# Mutations in a minibinder designed against dTDP-4-dehydrorhamnose 3,5-epimerase

The starting design was an 82-residue minibinder that laid two helices against a dTDP-4-dehydrorhamnose 3,5-epimerase from Gammaproteobacteria. All structures and outcomes described here were predicted by a model, and none was measured.

Target sequence: MQPKIFSKSIFEDSRGFFIENFKKADFSEQFVQDNLSFSKNKGTVRGMHFQKGEFAQTKLVTVLKGSILDVVMNMQTKEVYSYELCSKKMDSLLVPNDFVHGFMTLENDTLVSYKVDNYYNKESEGSINWKDEVFQGIWPEFEEYFLSEKDEKAPFIRDLEI

Starting binder sequence: SLEELYERVEELADGLRAIIQALQQIIAELLELAAEAEDPEEYEEMIEELREIKREVYRIAWALVRIRNRLEELIEEERRRQ

In silico complex, binder last:
């Protein structure tokens, strides 16, 4: 299965807007958790993350404020896909559970929501360095990047068995 | 105007994003064909060529975004002078 964009209708009036952001009926996945991340600085990288086996996670990603470049890699083929997501459109990206996932914020003060269909499992988690050669050329060039120590030190694919 | 140039550059960047999406779809279809092929080598060669093209299109798209951002700064500077 490939990643998929879900577009939505936005209803505006003098008060602002209303959107049906998530409807269970639109998905066969059983999402069990909704995560929020807020990133103060443009150029913040979160990823690249996955969970193996029965704890693998399908993710439904929506940007509530700001914008991101969402980057995913099929673990089997190593093919990389990217999607620009922004709060002006409110599109959601469905990331299949056999993909590595991460993103970079393209604006300051970016708020991302993502739903998952499995809980965190420490023994199944893994990561790939965002600077891996497989991602070459995909990331925007900014003067500065912001990452956790764990993500910054993530292993490269060559050093992993995936 | 600066605003019109901004819009034209953004339109070019949007066009390149559409090309990236199309390339991703073509590569996905070739990967399926390669998985079913008795001799997948021809498909794998085309896939690698398309990956390189996709990388170059990304590079161009981000270069255009840098220009758009520069235009945005000039528009803001013009507004501050008024």
């Amino acid at each position: 299965m490939q990643p998929k964009i879900f577009s939505k209708s936005i209803f505006e009036d003098s008060r602002g807007f209303f959107i049906e952001n998530f409807k269970k009926a639109d998905f066969s996945e059983q999402f069990v958790q909704d995560n929020l991340s807020f990133s103060k600085n443009k150029g913040t990288v979160r990823g690249m993350h996955f969970q193996k086996g029965e704890f693998a996670q399908t993710k439904l990603v929506t940007v509530l404020k700001g914008s991101i470049l969402d980057v995913v890699m099929n673990m089997q083929t190593k093919e990389v896909y990217s999607y620009e997501l922004c709060s002006k459109k409110m599109d959601s990206l469905l990331v299949p559970n056999d993909f590595v996932h991460g993103f970079m914020t393209l604006e300051n003060d970016t708020l991302v929501s993502y739903k998952v269909d499995n809980y965190y499992n420490k023994e199944s988690e893994g990561s790939i360095n965002w600077k891996d050669e497989v991602f070459q050329g995909i990331w925007p060039e900014f003067e500065e990047y912001f990452l956790s120590e764990k993500d910054e030190k993530a292993p490269f694919i060559r050093d992993l068995e995936i | 105007s600066l605003e019109e140039l901004y819009e034209r550059v953004e339109e070019l960047a949007d066009g390149l994003r559409a090309i990236i999406q199309a390339l991703q779809q073509i590569i996905a279809e070739l990967l399926e064909l390669a998985a079913e092929a008795e001799d997948p080598e021809e498909y794998e060669e085309m896939i690698e060529e398309l990956r390189e093209i996709k990388r170059e299109v990304y590079r161009i798209a981000w270069a255009l975004v840098r220009i758009r951002n520069r235009l945005e700064e000039l528009i803001e500077e013009e507004r501050r002078r008024q």

Both helices met the target strand running from E79 to E84. On binder helix 1, R17 formed a salt bridge with target E84, Q21 and Q24 hydrogen-bonded to the backbone of target S82, and Q24 also lay against target Y81. Further along, binder I27, A28 and L31 covered a patch formed by target Q2, T77 and E79.

On binder helix 2, R51 and K54 formed salt bridges with target E79, K54 also bonded to the backbone of target V80, and Y58 bonded to target S82. Binder R55, Y58, W62 and R66 met the target loop from Q136 to E141, with W62 also reaching target L69.

Mutations were made only in the binder, and each mutant was built from and compared with the running best.

## 1. Positions 44 and 54

Changing E to L at position 44 and K to R at position 54 had no appreciable predicted effect, and the starting design was kept. Both sites lay on helix 2, where neither residue at position 44 steadily touched the target. Binder R54, positively charged like the lysine it replaced, reproduced the salt bridge with target E79 and the hydrogen bond to the backbone of target V80.

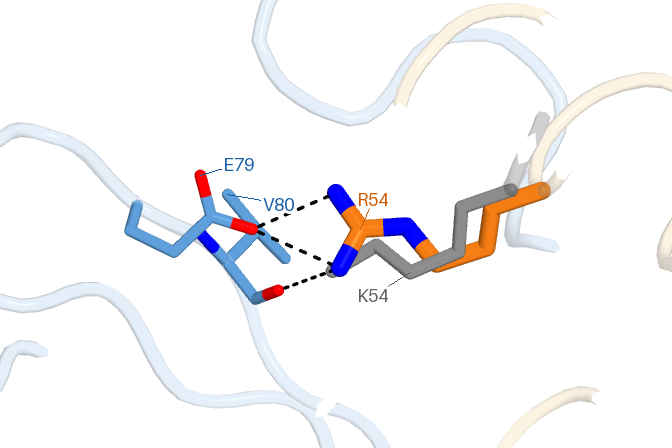
K to R at binder position 54, with the old side chain in gray, the new one in orange, and target E79 and V80 in blue. Only one of the repeated predictions is pictured each time, with dashes for its possible hydrogen bonds; the text goes by what most predictions agree on, which may be fewer bonds.

## 2. Positions 12 and 31

Together, L to M at position 12 and L to Y at position 31 were expected to help greatly, and this mutant became the running best. Position 12 on helix 1 stayed clear of the target. Binder Y31 retained the leucine's packing against target T77 and E79 and added a hydrogen bond to E79. A side chain able to both cover and bond to a carboxylate plausibly suited this polar patch, although a contribution from M12 could not be excluded.

In this design, binder K54 no longer formed its salt bridge with target E79, and binder R55 and R66 only grazed the target loop.

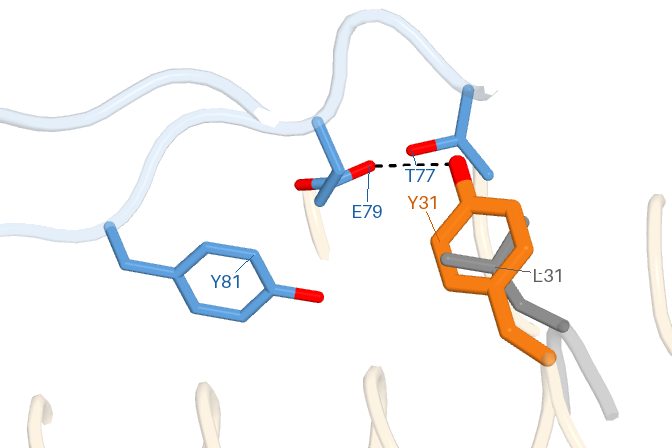
L to Y at binder position 31, beside target T77, E79 and Y81.

## 3. Positions 17 and 24

The predicted effect of R to H at position 17 with Q to R at position 24 was strongly negative. On helix 1, R17 had paired with target E84, while Q24 had rested on target Y81 and bonded to the backbone of target S82. The mutant could not be placed reliably on the target. A shorter, mostly neutral histidine might have lost the salt bridge, and arginine might have been too long for the glutamine's site, but the two effects could not be separated.

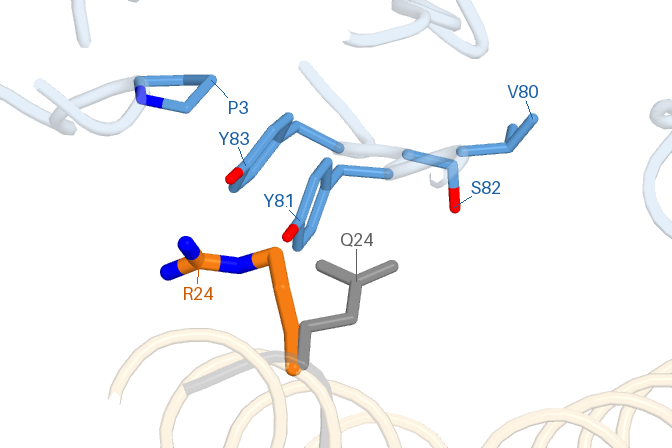
Q to R at binder position 24, overlaid on the earlier design's pose, near target Y81, S82 and Y83.

## 4. Positions 47 and 51

Replacing I with T at position 47 and R with K at position 51 was expected to hurt badly. On helix 2, I47 had only brushed target E79, whereas R51 had formed a salt bridge with it. No dependable binding mode emerged despite the conserved charge. Arginine's reach and broad guanidinium group may have mattered, as may the exchange of isoleucine for a polar residue less suited to helices.

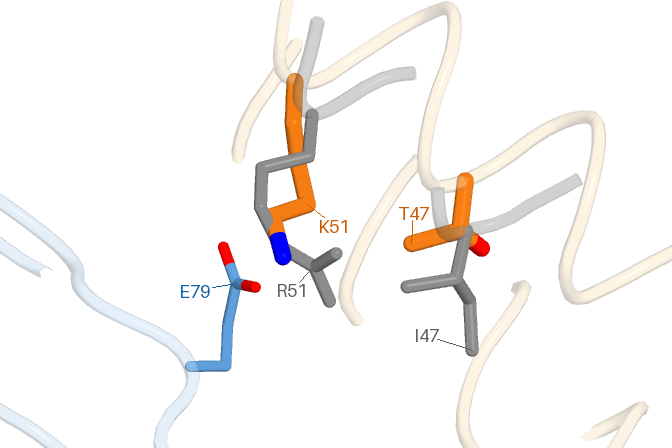
I to T at binder position 47 and R to K at position 51, with target E79.

## 5. Position 24

On its own, Q to E at position 24 had a large negative predicted effect and left the binder's placement uncertain. Glutamate nearly matches glutamine in shape, but carries a negative charge and cannot donate a hydrogen bond. This suggested that binder Q24 relied on its neutral amide to bond with the backbone of target S82 while lying against target Y81.

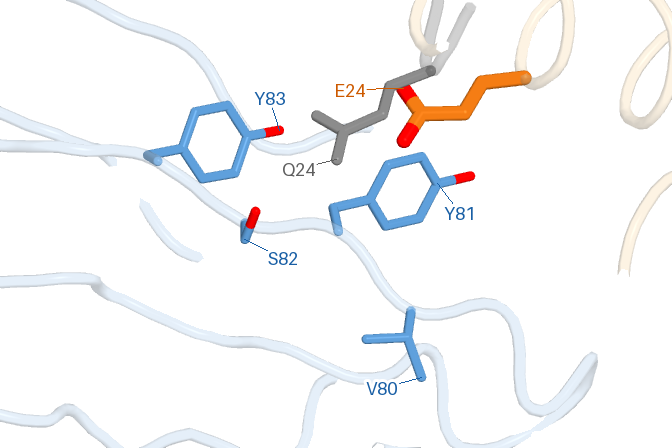
Q to E at binder position 24, alongside target V80, Y81, S82 and Y83.

## 6. Position 54

Made alone, K to R at position 54 was expected to hurt substantially. Binder R54 kept the bond to the backbone of target V80 and added a salt bridge with target E79, while binder A28 gained contact with target Y81. These contacts did not explain the loss. The same mutation had been tolerated in mutant 1, alongside L44 and before M12 and Y31 were introduced, so its effect appeared to depend on the surrounding sequence.

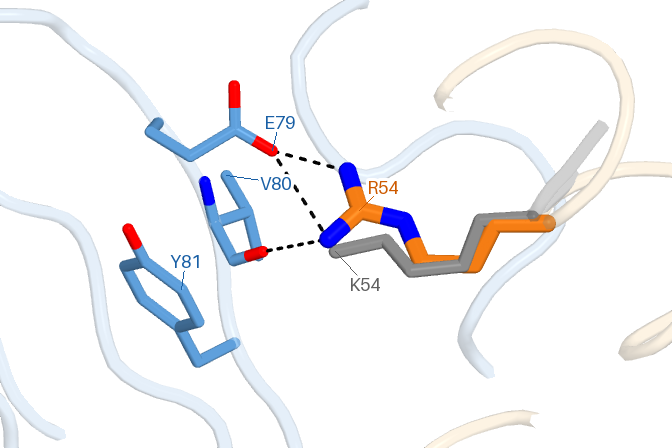
K to R at binder position 54, near target E79, V80 and Y81.

## 7. Positions 54 and 58

Combining K to R at position 54 with Y to F at position 58 gave a sharply negative predicted effect. Binder R54 again engaged target E79 and V80. Binder F58 still lay against target I138 but, lacking the hydroxyl, lost the hydrogen bond to target S82. Since R54 alone had already produced a large drop, the cost of losing that bond remained unknown.

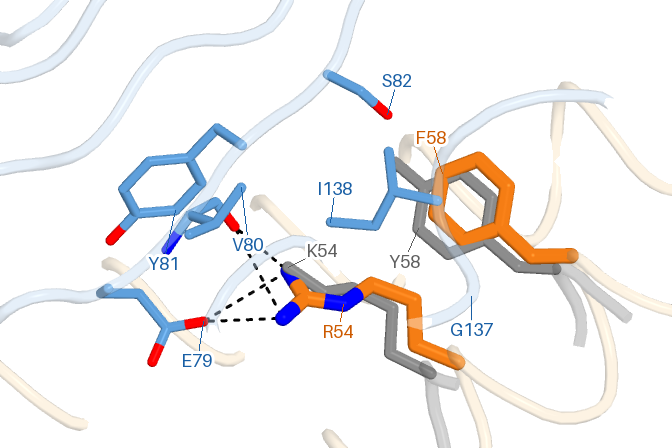
K to R at binder position 54 and Y to F at position 58, with target E79, V80, S82 and I138.

## 8. Positions 28 and 66

A to L at position 28, paired with R to P at position 66, was expected to do considerable harm. On helix 1, the larger L28 kept the alanine's contact with target Q2 and extended to target Y81. On helix 2, P66 gave up the arginine's marginal contact with target E141. Proline interrupts a helix's backbone hydrogen bonds and was a plausible cause, though crowding by L28 was also possible.

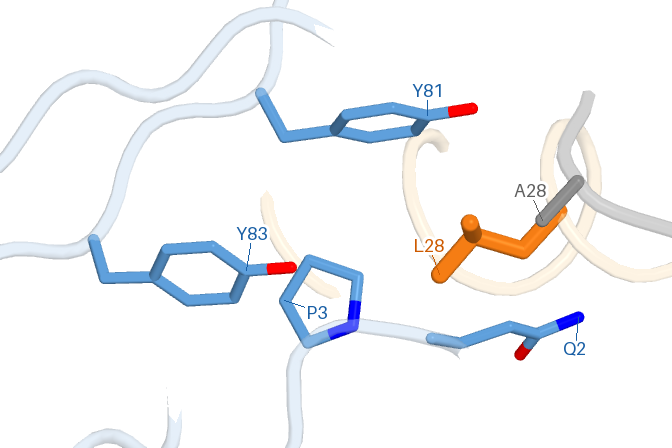
A to L at binder position 28, among target Q2, P3, Y81 and Y83.

## 9. Position 41

Changing E to S at position 41 was predicted to be essentially neutral, and the mutation was not carried forward. Neither side chain at this helix 2 site made a lasting contact with the target, which probably explained why removing the charge mattered so little.

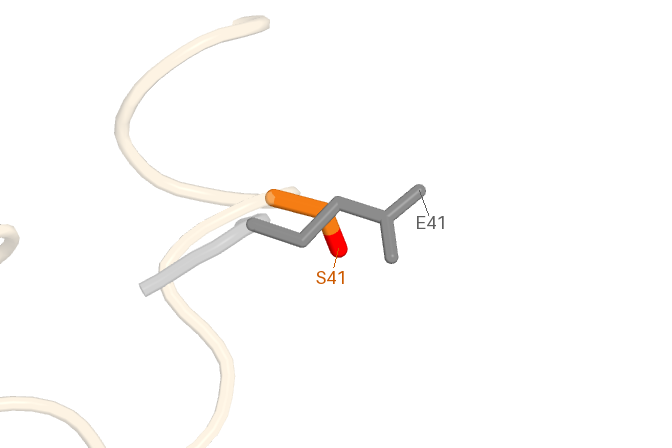
E to S at binder position 41, with no target residue close enough to be drawn.

## 10. Positions 47 and 51

For I to K at position 47 with R to L at position 51, the predicted effect was heavily negative, and the binder's position on the target was unresolved. Leucine could not replace the salt bridge from binder R51 to target E79. A new positive charge one helical turn away, where I47 had skimmed E79, apparently did not compensate and may have carried its own cost.

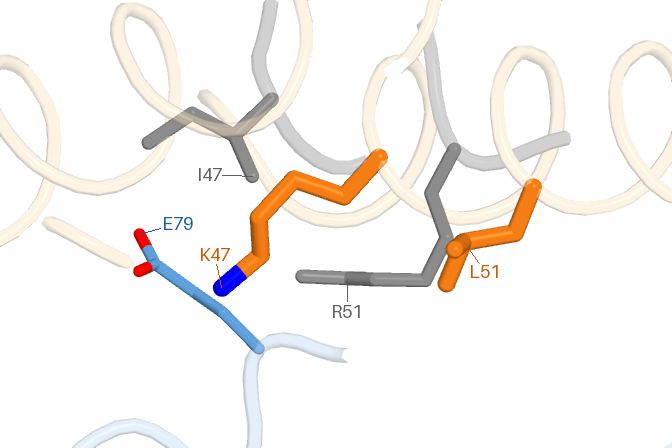
I to K at binder position 47 and R to L at position 51, with target E79.

## 11. Positions 24 and 55

Q to F at position 24 and R to S at position 55 were jointly expected to hurt severely, and no trustworthy complex was obtained. Phenylalanine offered a ring to target Y81 but could not supply the glutamine's bond to the backbone of target S82. Binder R55 had made only glancing contact with target Q136, so position 24 seemed the likelier cause, though this mutant did not isolate it.

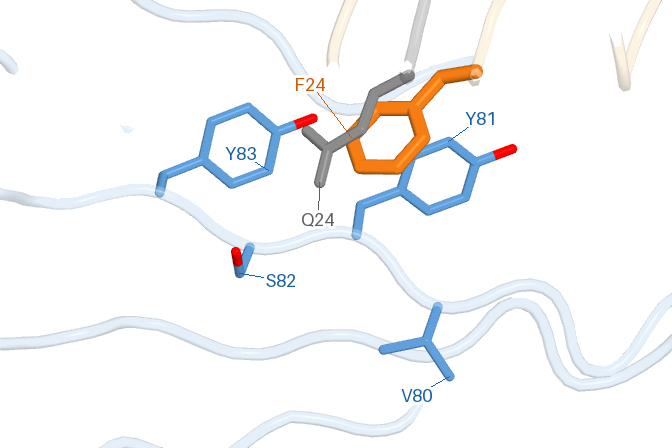
Q to F at binder position 24, beside target V80, Y81, S82 and Y83.

## 12. Positions 17 and 66

The predicted effect of R to D at position 17 with R to M at position 66 was negative, though more moderately so. Binder D17 put a negative charge close to target E84, where arginine had formed a salt bridge. Binder M66 rested against target F142, whereas R66 had just reached target E141. Repulsion at position 17 was the simplest explanation, but the share due to M66 was unknown.

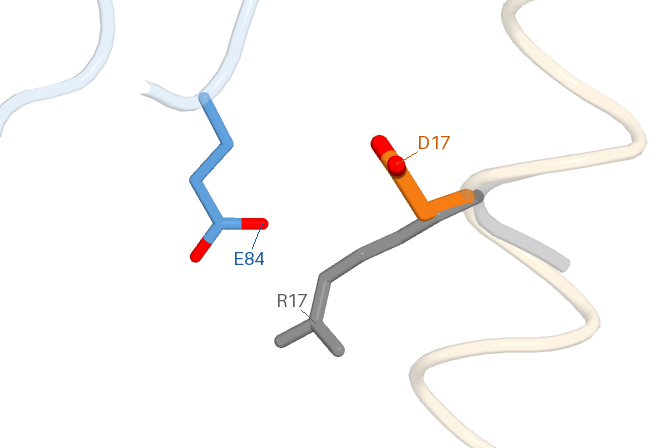
R to D at binder position 17, next to target E84.

## 13. Positions 21 and 54

Introducing Q to L at position 21 and K to M at position 54 was expected to hurt greatly. Binder Q21 had bonded to the backbone of target S82 and lain against target Y83, and binder K54 had bonded to the backbone of target V80. The mutant had no well-defined placement, possibly because nonpolar side chains on both helices left the strand's backbone without these partners.

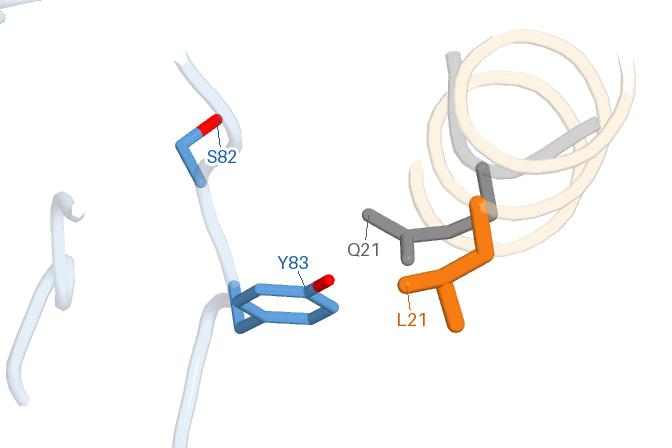
Q to L at binder position 21, near target S82 and Y83.

## 14. Position 31

Y to H at position 31 was expected to help, and the mutant became the running best. Binder H31 preserved the packing against target T77 and E79 and the hydrogen bond to E79, while binder A28 gained contact with target Y81. The smaller polar ring may have let helix 1 settle more closely. The gain belonged to this mutation, but its cause was uncertain, since the same A28 contact had appeared in the unfavorable mutant 6.

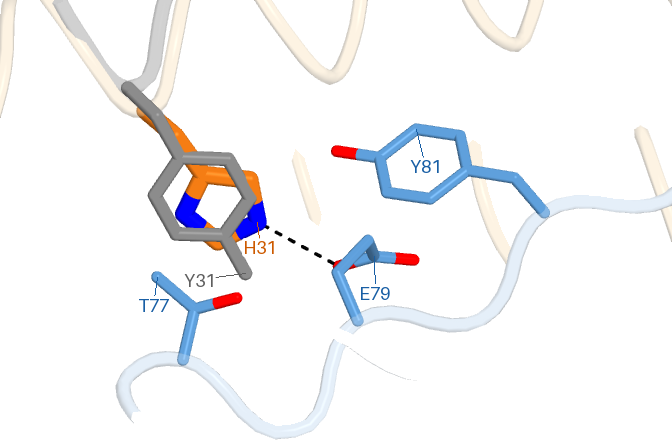
Y to H at binder position 31, beside target T77, E79 and Y81.

## 15. Positions 47 and 51

I to P at position 47 with R to Q at position 51 had a strongly negative predicted effect. Binder Q51 lay against target E79 and hydrogen-bonded to it and to the backbone of target V80, but the salt bridge was gone. P47, like the isoleucine, hardly touched E79. Elsewhere, binder R55 bonded to the backbone of target Q136 and binder Y58 packed against target S82, while binder H31 lost contact with target T77. The missing charge, distortion of helix 2 by proline, or both may have outweighed the new contacts.

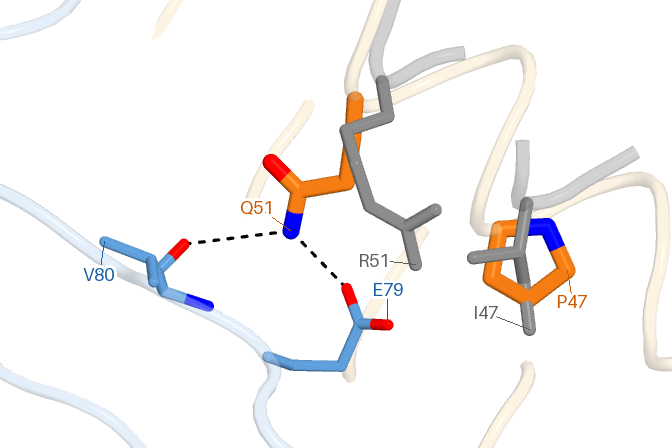
I to P at binder position 47 and R to Q at position 51, with target E79 and V80.

## 16. Positions 11 and 16

E to A at position 11 and L to A at position 16 left the prediction about level, so neither was retained. These helix 1 sites made no persistent target contact before or after, and alanine suits helices well. Binder Q21 stopped packing against target Y83, at no evident net cost.

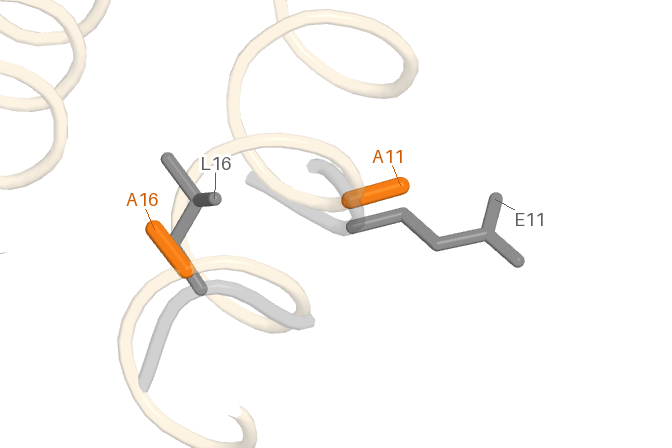
E to A at binder position 11 and L to A at position 16, with no target residue close enough to be drawn.

## 17. Positions 21 and 24

Q to Y at position 21 together with Q to L at position 24 was expected to hurt markedly, and the binder could not be positioned with confidence. Both glutamines had bonded to the backbone of target S82, Q24 had also bonded to its side chain, and the pair had rested on target Y81 and Y83. The more hydrophobic replacements probably could not reproduce this arrangement of amide hydrogen bonds.

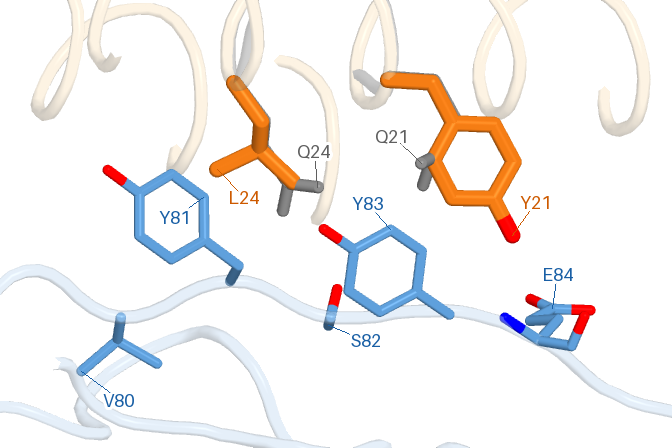
Q to Y at binder position 21 and Q to L at position 24, overlaid on the earlier design's pose, along target V80 to E84.

## 18. Positions 26 and 61

The predicted effect of I to T at position 26 with A to L at position 61 was positive, and both were carried forward. Position 26 on helix 1 remained out of steady contact with the target. On helix 2, L61 just reached target E84, which the alanine had not, and binder R55 gained a hydrogen bond to the backbone of target Q136. A small shift in how the helices sat might have been responsible, but the contacts offered little explanation and neither mutation could be credited alone.

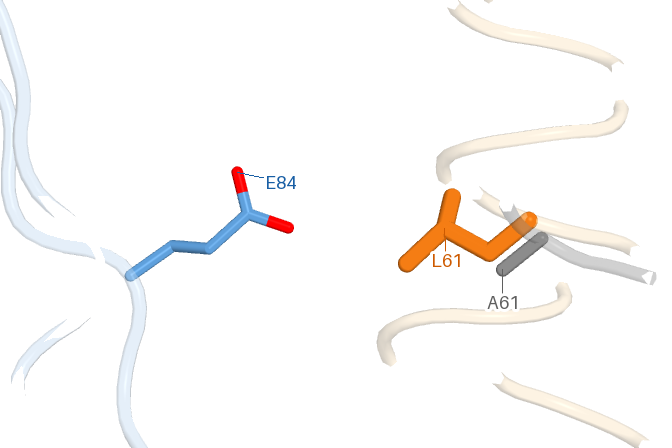
A to L at binder position 61, near target E84.

## The final design

Mutant 18 was the best design overall, with a confidently modelled interface and a large predicted improvement over the start. It carried L to M at position 12, I to T at position 26, L to H at position 31 (by way of Y) and A to L at position 61.

Final binder sequence: SLEELYERVEEMADGLRAIIQALQQTIAELHELAAEAEDPEEYEEMIEELREIKREVYRILWALVRIRNRLEELIEEERRRQ

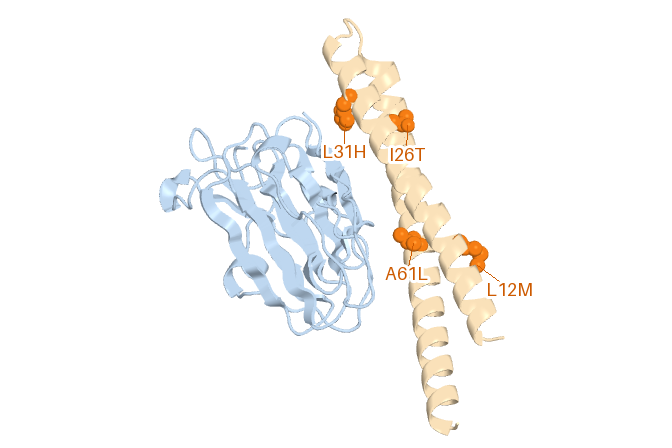
The whole final complex, with the target in pale blue, the binder in pale orange, and side chains that differ from the start as orange spheres.

## What the predictions favored against this target

The predictions favored polar side chains matched to the target strand from E79 to E84. Glutamines at binder positions 21 and 24 and a lysine at position 54 bonded to its backbone. The evidence was firmest for Q24, where even glutamate alone was highly unfavorable. Arginines at binder positions 17 and 51 paired with target E84 and E79, and every mutant lacking either fared worse, although each also carried a second mutation.

At binder position 31, the preference was for a ring that could pack against target T77 and E79 while hydrogen-bonding to E79, with histidine ahead of tyrosine. Binder Y58 and W62 supplied aromatic packing against the target loop around I138, although W62 was never varied and Y58 never alone. Binder M12, T26 and L61 arrived in favorable pairs, without evidence of their separate worth.

The predictions argued against nonpolar replacements for the residues bonding to the strand's backbone, acidic residues facing target E84 or the backbone of S82, and probably proline within helix 2. Conservative swaps and extra contacts were no guarantee either: once M12 and Y31 were present, arginine at binder position 54 added a salt bridge and was still expected to hurt greatly.